Biochemist: The target is the TrmB N-terminal domain-containing transcription regulator from Thermoplasmata, with this sequence: MFTWIFGENPFVKVLDFMTDHLDYDYSVSDIAEYSEVSRPSVYRVLPALLEKGIIAKTREVGNSTMYKLDTGNSVVRQMLKFDFELSRLIAESEKVPQATVQKTSAKKNARPQTRHSGVATFS

The starting design is a 76-residue minibinder: DDIIVIIVILFARRAMRVLRRLALSHNYRRRRARHRREHHRRHEDEDEESERLISLLARIVERIQEQIRILIEIIA

Predicted starting complex, target first:
């Protein structure tokens, strides 16, 4: 009941986005756009997440710093374990094969046109 | 400390998203069965599926409570 009332917490929105997109890193502008959070709010959120080790800087691409969930962090591992356990409970409860649902966890458009990771591209 | 609250809210948000998807899928199958001759076979399949969904909800709530407890131990 309380959780659906808070609605607009920028910390939750940013983490929700990043948990859905583990395989990529993102700039502040990317995070703001896809989390639907203002850039000033992202700038306020990121330092706390960095301090707790929940996200980490990955690269500098041009003038942009890129960020990603730090999967080595104990809190992050519990977040991912929770999602995995949810998926397992759903699979146990349903008879319909939904294996592709997890593969399409990039249910939002895959890497959008916002930016290119310098890690895996020839750009 | 604030981070614990944020993570708890995140867990609830993600669990509710899943439950909403399951509820929509259940309602879709029920409506489709009513439009097909399968509805005329029996209502007990629908009752069994509803019981599974309720049991799944209870298990998800238990998992959330357990994960909150673990998270508090890790951070504290």
């Amino acid at each position: 009941m309380f959780t659906w009332i808070f609605g607009e917490n920028p910390f939750v929105k940013v983490l929700d986005f990043m948990t859905d997109h583990l395989d990529y890193d993102y700039s502040v502008s990317d995070i703001a756009e896809y989390s639907e959070v203002s850039r000033p709010s992202v700038y306020r959120v990121l330092p706390a997440l960095l301090e707790k080790g929940i996200i980490a800087k990955t690269r500098e691409v041009g003038n942009s710093t890129m960020y990603k969930l730090d999967t080595g962090n104990s809190v992050v591992r519990q977040m991912l374990k929770f999602d995995f356990e949810l998926s397992r409970l759903i699979a146990e409860s349903e008879k319909v094969p939904q294996a592709t649902v997890q593969k399409t966890s990039a249910k939002k458009n895959a890497r959008p046109q916002t930016r290119h990771s310098g890690v895996a591209t020839f750009s | 400390d604030d981070i614990i609250v944020i993570i708890v809210i995140l867990f609830a948000r993600r669990a509710m998203r899943v439950l909403r998807r399951l509820a929509l899928s259940h309602n879709y199958r029920r409506r489709r069965a009513r439009h097909r001759r399968e509805h005329h076979r029996r209502h007990e399949d629908e009752d069994e599926e509803s019981e599974r969904l309720i049991s799944l909800l209870a298990r998800i709530v238990e998992r959330i409570q357990e994960q909150i407890r673990i998270l508090i131990e890790i951070i504290a």

Where do they meet?

Structural biologist: The binder lays two helices on a mostly helical site. Its first helix faces target V12 and L15 and an acidic patch of D16, D20 and D83. Both helices share a largely hydrophobic strip running from target V75 through M79 and F82 to L86 and I90. Every structure and binding effect here is computed, not observed. We compare each variant with the reference, the best design so far.

Biochemist: Would R17T with R21E leave the binder binding any differently?

Structural biologist: Yes, far more weakly by prediction, with no reliable pose. On the first helix, binder R17 forms salt bridges with target D16 and D20, while R21 has no steady partner. Removing positive charge and adding negative charge probably suits this acidic patch poorly.

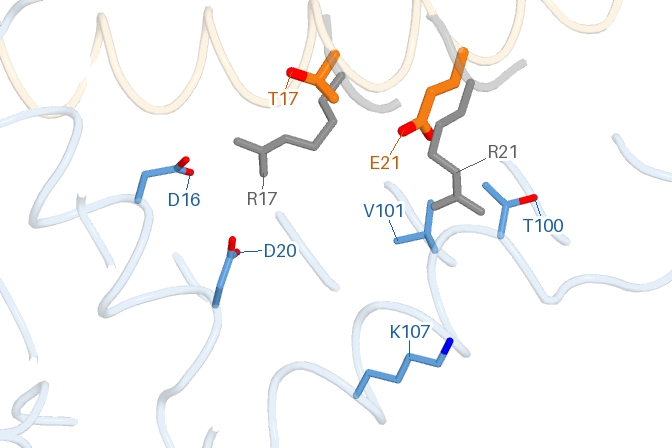
R17T and R21E with target D16 and D20; in close-ups, old side chains are gray, new ones orange and target residues blue. Here and below, any dashes link polar atoms that lie close in one sampled model; the text counts only contacts that most of the models share.

Biochemist: Frankly, are I9L, L10F, A12P and R59M bad news for binding?

Structural biologist: Yes, predicted binding suffers, and the placement is uncertain. In the reference, binder I9 rests on target F6 and V12, binder L10 on target L15 and D16, and binder R59 pairs with target E92. Binder A12 has no steady contact, but proline could disrupt its helix. No single culprit stands out.

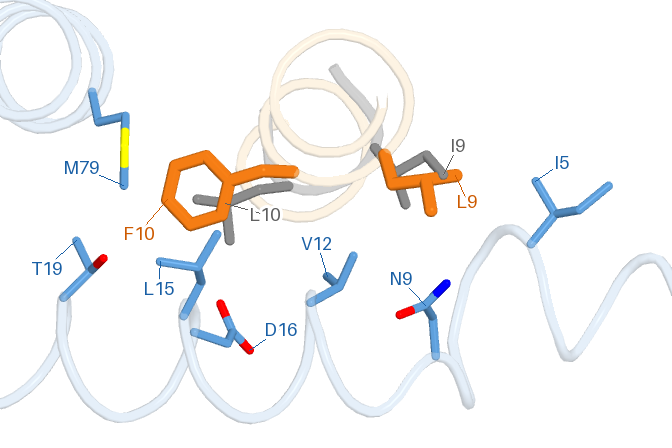
I9L and L10F with target V12, L15 and D16.

Biochemist: Which direction does binding move with F11L and S25N?

Structural biologist: Nowhere; the prediction stays about flat, and the reference stands. Binder F11, on the first helix, lies against target M79 and F82, and leucine keeps only F82. The new N25 grazes target E94, and binder R13 gains a hydrogen bond to the backbone of target G7, which might offset the loss.

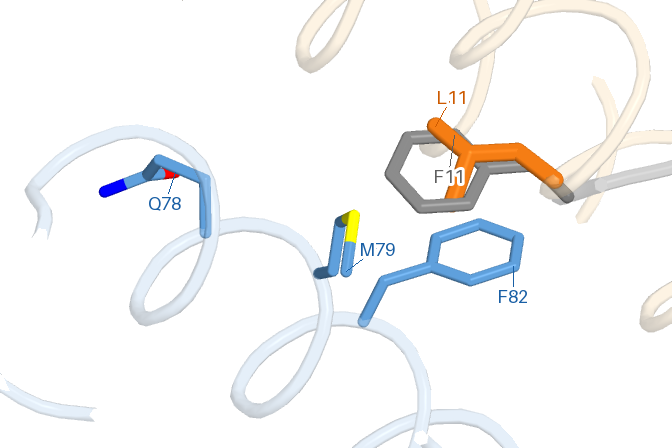
F11L with target M79 and F82.

Biochemist: Which way does affinity move with I6F, L22A, R63W and L71A?

Structural biologist: Sharply downward in the prediction, with no dependable complex. Binder I6 normally meets target F11, while binder L22 and L71 meet target E94 and V75. The alanines may leave gaps, and the aromatics may crowd the interface, including at binder 63, where arginine only brushes target E85.

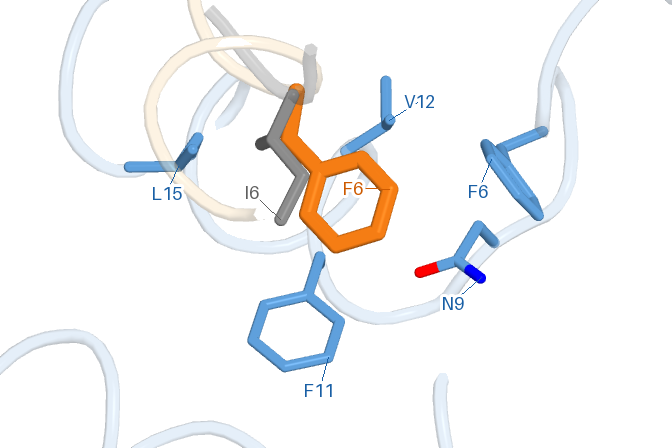
I6F with target F11, V12 and L15.

Biochemist: Would I6W, R14A, L22K and I64V change binding?

Structural biologist: Yes, it is predicted to be much weaker, and the binder finds no convincing position. Binder R14, on the first helix, forms salt bridges with target D16, D20 and D83 and hydrogen-bonds to the D16 backbone. Alanine's side chain can do none of that. It is a likely cause, though the other mutations all alter packing residues.

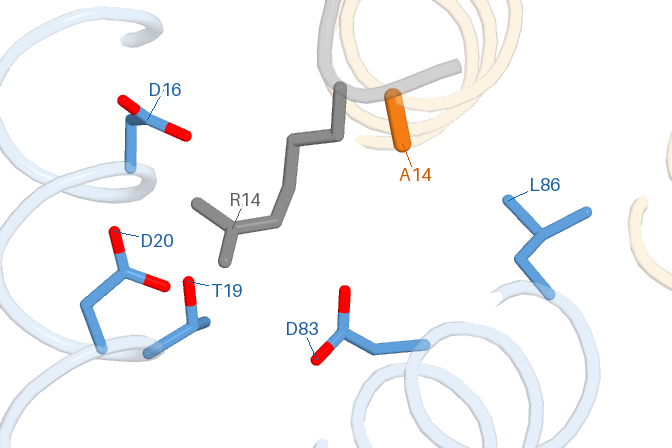
R14A with target D16, D20 and D83.

Biochemist: Are R14H and L56N bad news?

Structural biologist: Yes, modelled binding suffers badly, again without a trustworthy pose. Histidine is shorter than arginine and mostly uncharged, so probably cannot span those aspartates. On the second helix, binder L56 covers target L89 and S93, and asparagine is a polar substitute. Either could be responsible.

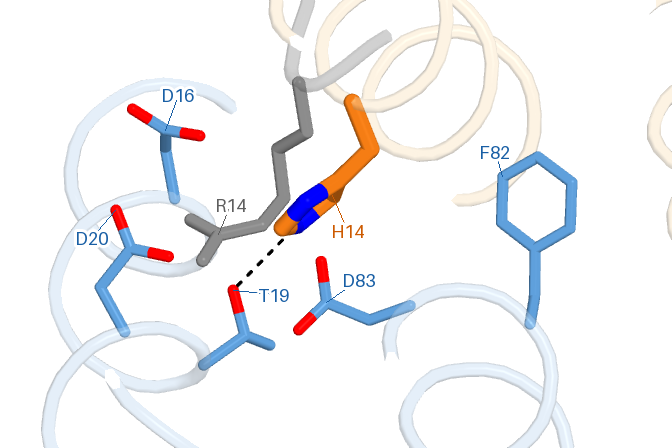
R14H with target D16, D20 and D83.

Biochemist: Where does binding go with I9E and R63A?

Structural biologist: Upward, as computed, and this becomes the reference. Binder E9 keeps isoleucine's contact with target V12 but leaves target F6. On the second helix, binder A63 lightly touches target F82, E85 and L89. Binder L10 also gains target V12, and binder L71 gains target Q78. Removing a bulky arginine may let the helices settle, but the credit is shared.

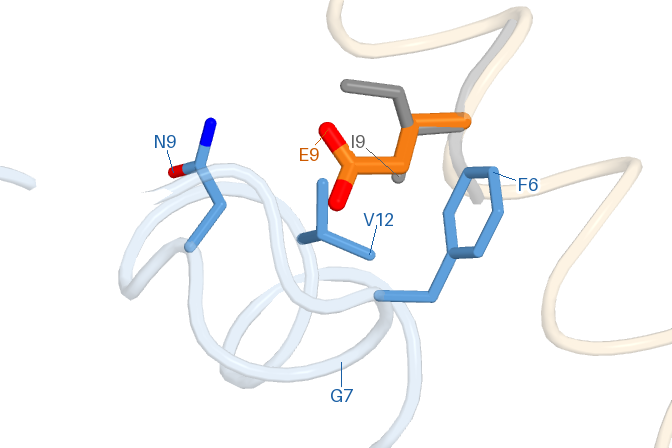
I9E with target F6, G7 and V12.

Biochemist: And which direction does affinity take with I6L?

Structural biologist: Downward, the prediction says. Both residues sit against target F11 from near the start of the first helix, so the contacts don't explain it. Isoleucine's branching may simply fit better.

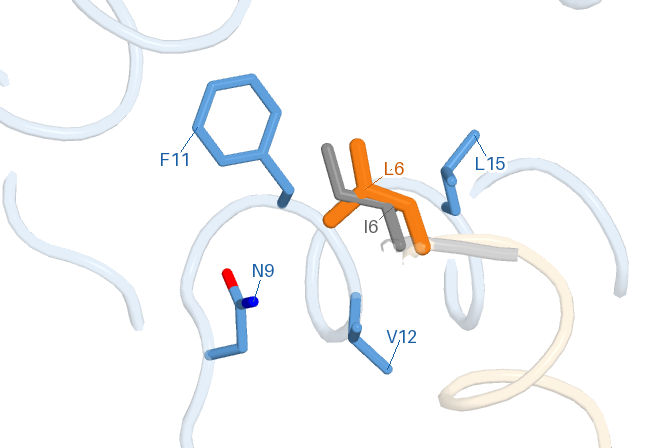
I6L with target F11, V12 and L15.

Biochemist: Would F11W, L22V, I64V and L71E make a difference?

Structural biologist: Yes, predicted binding is far weaker, and no clear arrangement emerges. Binder F11 and I64 both lean on target F82, so enlarging one and trimming the other could spoil their fit. L71E also puts a charge where leucine covers target V75. The effects can't be separated.

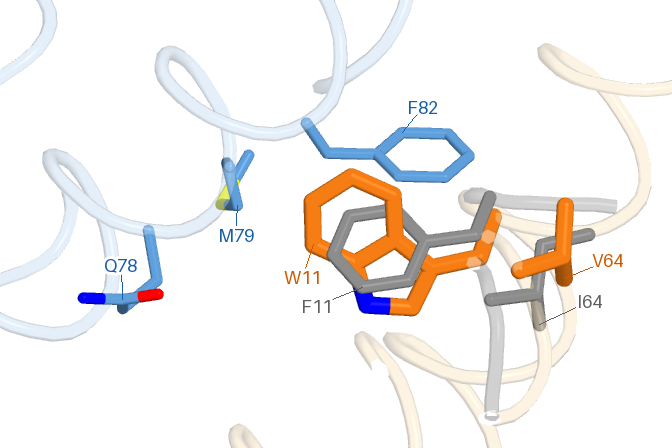
F11W and I64V with target M79 and F82.

Biochemist: Be blunt: are V18L, R29Q, R52K and Q67A bad news?

Structural biologist: No, good news: predicted binding rises, and all four enter the reference. On the first helix, binder L18 covers target L86 and I90 as valine did, perhaps more fully. Binder 29 has no steady contact either way. On the second helix, K52 lacks arginine's close approach to the like-charged target K95, and A67 gives up target F82 and skims Q78.

Elsewhere, binder A15 gains target L86, binder L56 gains target I90, and binder E9 hydrogen-bonds to the target G7 backbone, while some packing on target V75, Q78 and M79 goes. No mutation can claim the gain alone.

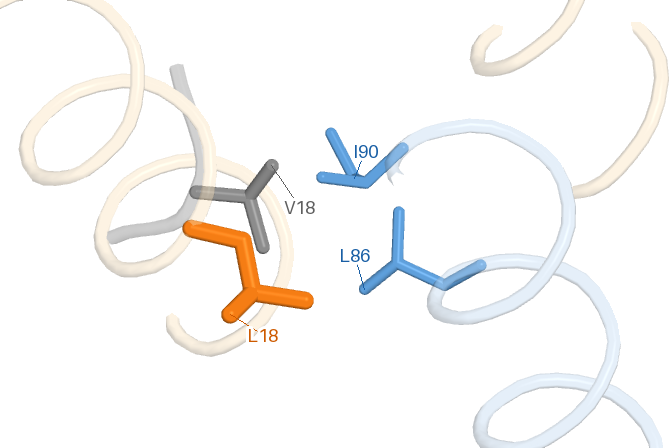
V18L with target L86 and I90.

Biochemist: Which direction does binding move with D1N, R13L, R17E and E51R?

Structural biologist: Steeply downward, by prediction. Binder R13 has a salt bridge to target D16 and a hydrogen bond to target G7, whereas leucine merely brushes target V12. Binder E17 loses arginine's bridges to target D16 and D20. Binder positions 1 and 51 make no steady contact before or after, so the lost arginines are the likelier cause.

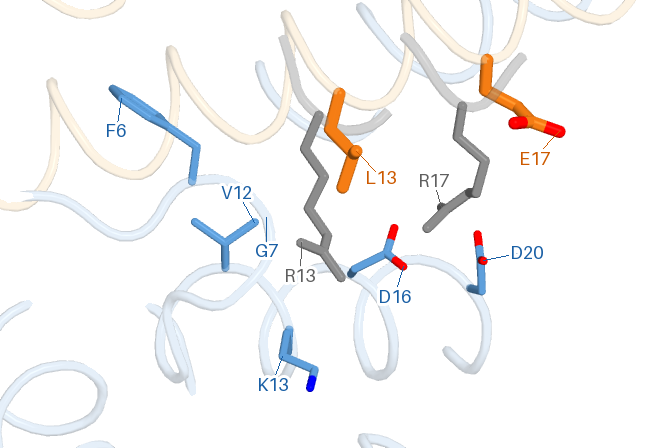
R13L and R17E with target G7, D16 and D20.

Biochemist: What does affinity do with F11L alone?

Structural biologist: It is predicted to fall a long way. Leucine still reaches target M79 and F82, but the first helix's contacts shift: binder E9 loses its hydrogen bond, and binder A15 leaves target L86. This mutation was about neutral alongside S25N on the starting design, so the ring's value seems to depend on its surroundings.

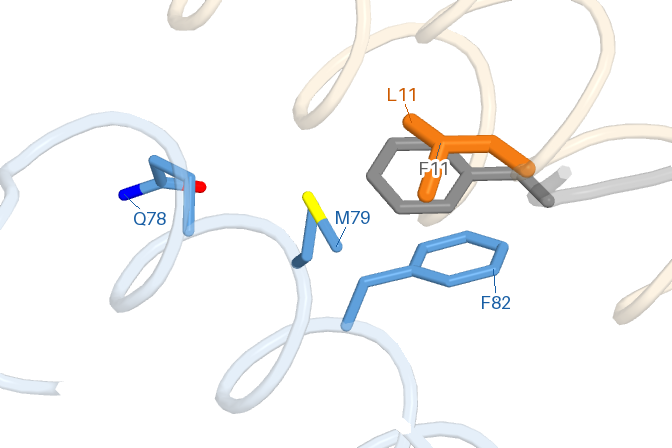
F11L with target Q78, M79 and F82.

Biochemist: Would L71S leave binding any different?

Structural biologist: Yes, far weaker in the model. Late in the second helix, binder L71 nestles against target V75 and Q78, while serine hardly reaches Q78. The hydrogen bonds from binder E9 and R13 to target G7 also disappear. A small polar residue probably leaves this hydrophobic spot unfilled.

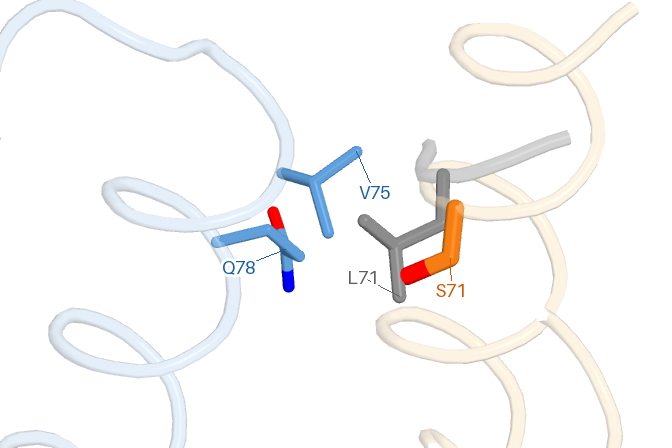
L71S with target V75 and Q78.

Biochemist: Are I3L, I7Y, R17E and I74N bad news for binding?

Structural biologist: Yes, computed binding suffers heavily, and the docking is unresolved. In the reference, binder I3 meets target K52 and I54, binder I7 meets target M79, and binder I74 meets target S74. Tyrosine may be too large and asparagine too polar, and R17E again turns an acid toward the aspartates.

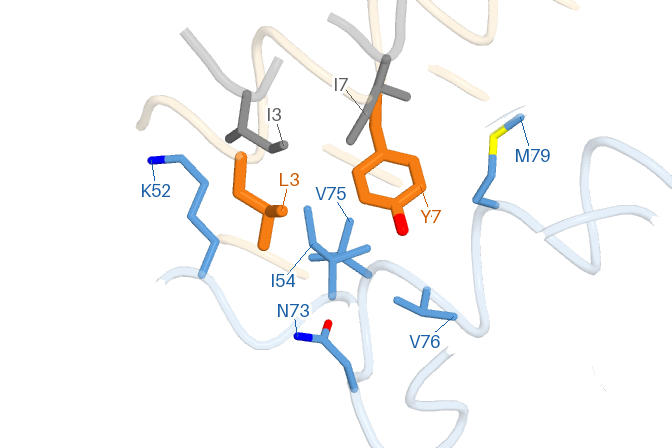
I3L and I7Y with target K52, I54 and M79.

Biochemist: Which way does binding move with just R17D?

Structural biologist: Far downward, as predicted. The salt bridges to target D16 and D20 vanish, and aspartate finds no steady partner. This isolates binder position 17 and agrees with the threonine and glutamate variants: the patch appears to want a positive charge here.

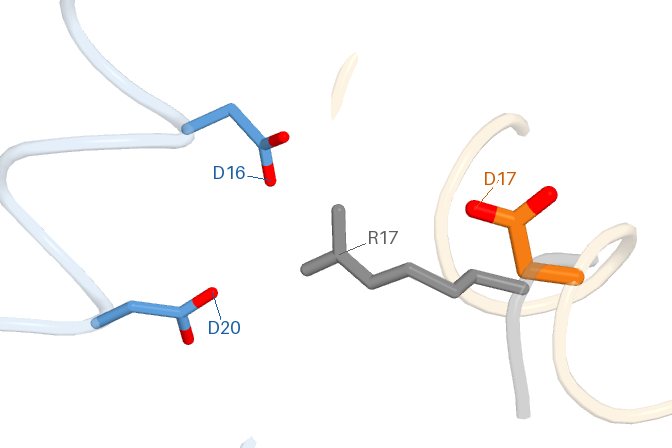
R17D with target D16 and D20.

Biochemist: And affinity with F11N and I60A?

Structural biologist: Predicted affinity drops steeply, with no credible pose. Binder F11 covers target M79 and F82, and binder I60, on the second helix, covers target L86. Making one polar and the other small probably strips packing from the middle of the hydrophobic strip.

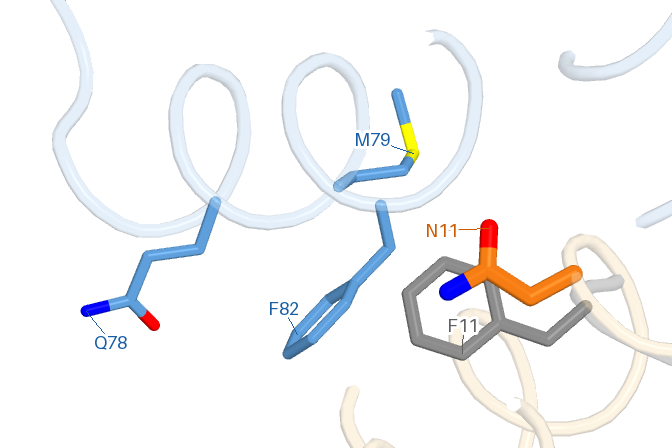
F11N with target M79 and F82.

Biochemist: Would L56D with I70L alter binding?

Structural biologist: Yes, it is expected to be far weaker, and the binder's position is doubtful. Binder L56 lies across target L89, I90 and S93, where burying aspartate should be costly. That fits the asparagine variant, although I70L also reshapes the contact with target Q78.

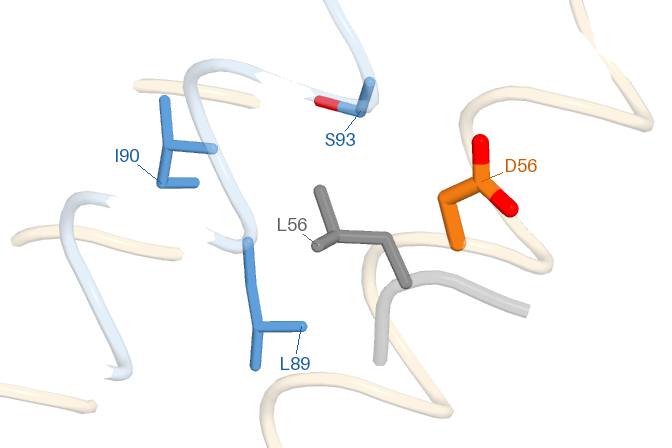
L56D, laid onto the reference's pose, with target L89, I90 and S93.

Biochemist: Honestly, is L71I bad news?

Structural biologist: No, good news: modelled binding rises, and the mutation joins the reference. Isoleucine keeps target V75 and Q78, and nearby binder I74 gains target V75, although binder L56 lets go of target I90. With serine doing so poorly, this position seems to need hydrophobic bulk, and isoleucine's shape may seat the helix end better.

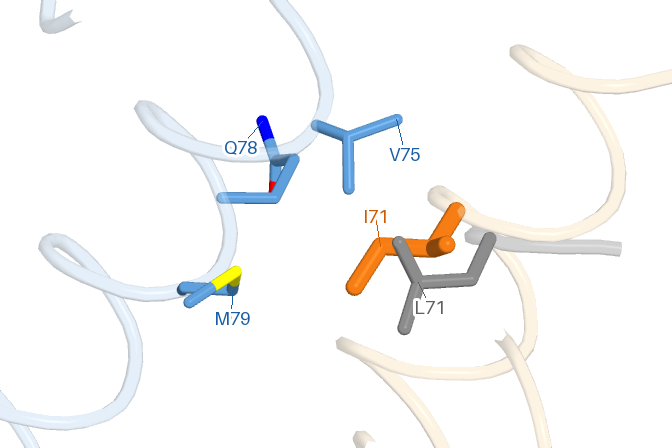
L71I with target V75, Q78 and M79.

Biochemist: Which direction does binding move with L10F and I64L?

Structural biologist: Strongly downward in the prediction. Binder F10 keeps target L15 and D16, loses V12, and reaches T19 and M79. Binder L64 stays on target F82. Meanwhile binder I7 leaves target M79, and binder I74 leaves target V75. The ring may displace its neighbours, but I64L could contribute too.

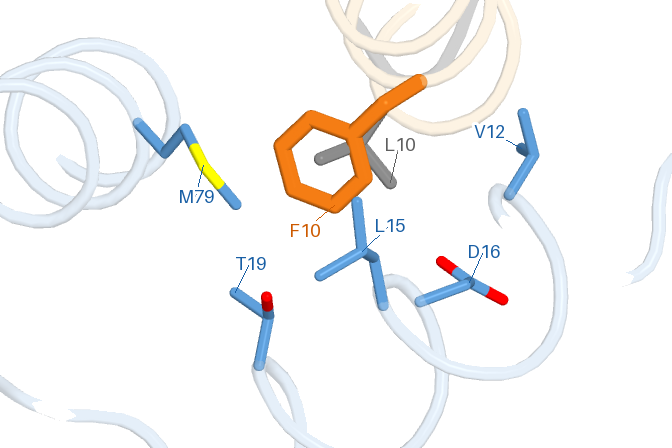
L10F with target V12, L15, D16, T19 and M79.

Biochemist: So which design is best overall?

Structural biologist: The one carrying I9E, V18L, R29Q, R52K, R63A, Q67A and L71I. It is predicted to bind far better than the start, with a confidently modelled interface: DDIIVIIVELFARRAMRLLRRLALSHNYQRRRARHRREHHRRHEDEDEESEKLISLLARIVEAIQEAIRIIIEIIA

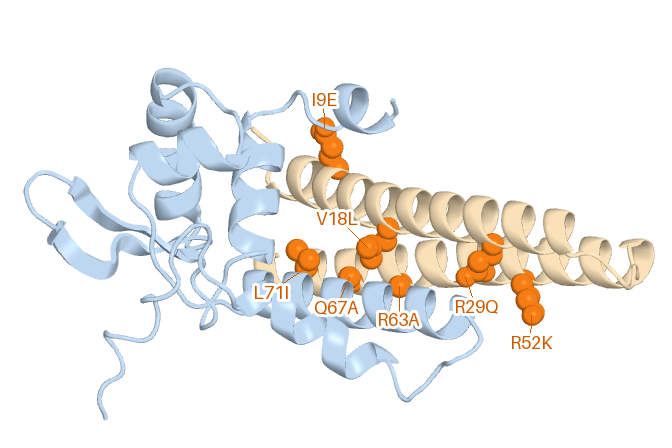
The final complex, with the target pale blue, the binder pale orange and side chains that differ from the start as orange spheres.

Biochemist: What does this target want from a binder?

Structural biologist: The predictions favor arginines at binder 13, 14 and 17, facing target D16, D20 and D83, with the clearest evidence at 17. They also favor well-fitted hydrophobic residues: binder I6 on target F11, binder L10 on target L15, binder F11 and I64 on target F82, binder L18, L56 and I60 around target L86 to I90, and binder I71 on target V75. Glutamate at binder 9 and alanines at 63 and 67 suit the site, though they only arrive with other mutations.

The predictions argue against acids facing the aspartates and small or polar residues along the hydrophobic strip and, less firmly, against bigger aromatics at binder 6, 7, 10 and 11. Shape counts too: even exchanging leucine and isoleucine moves predicted binding, in a direction that depends on the position.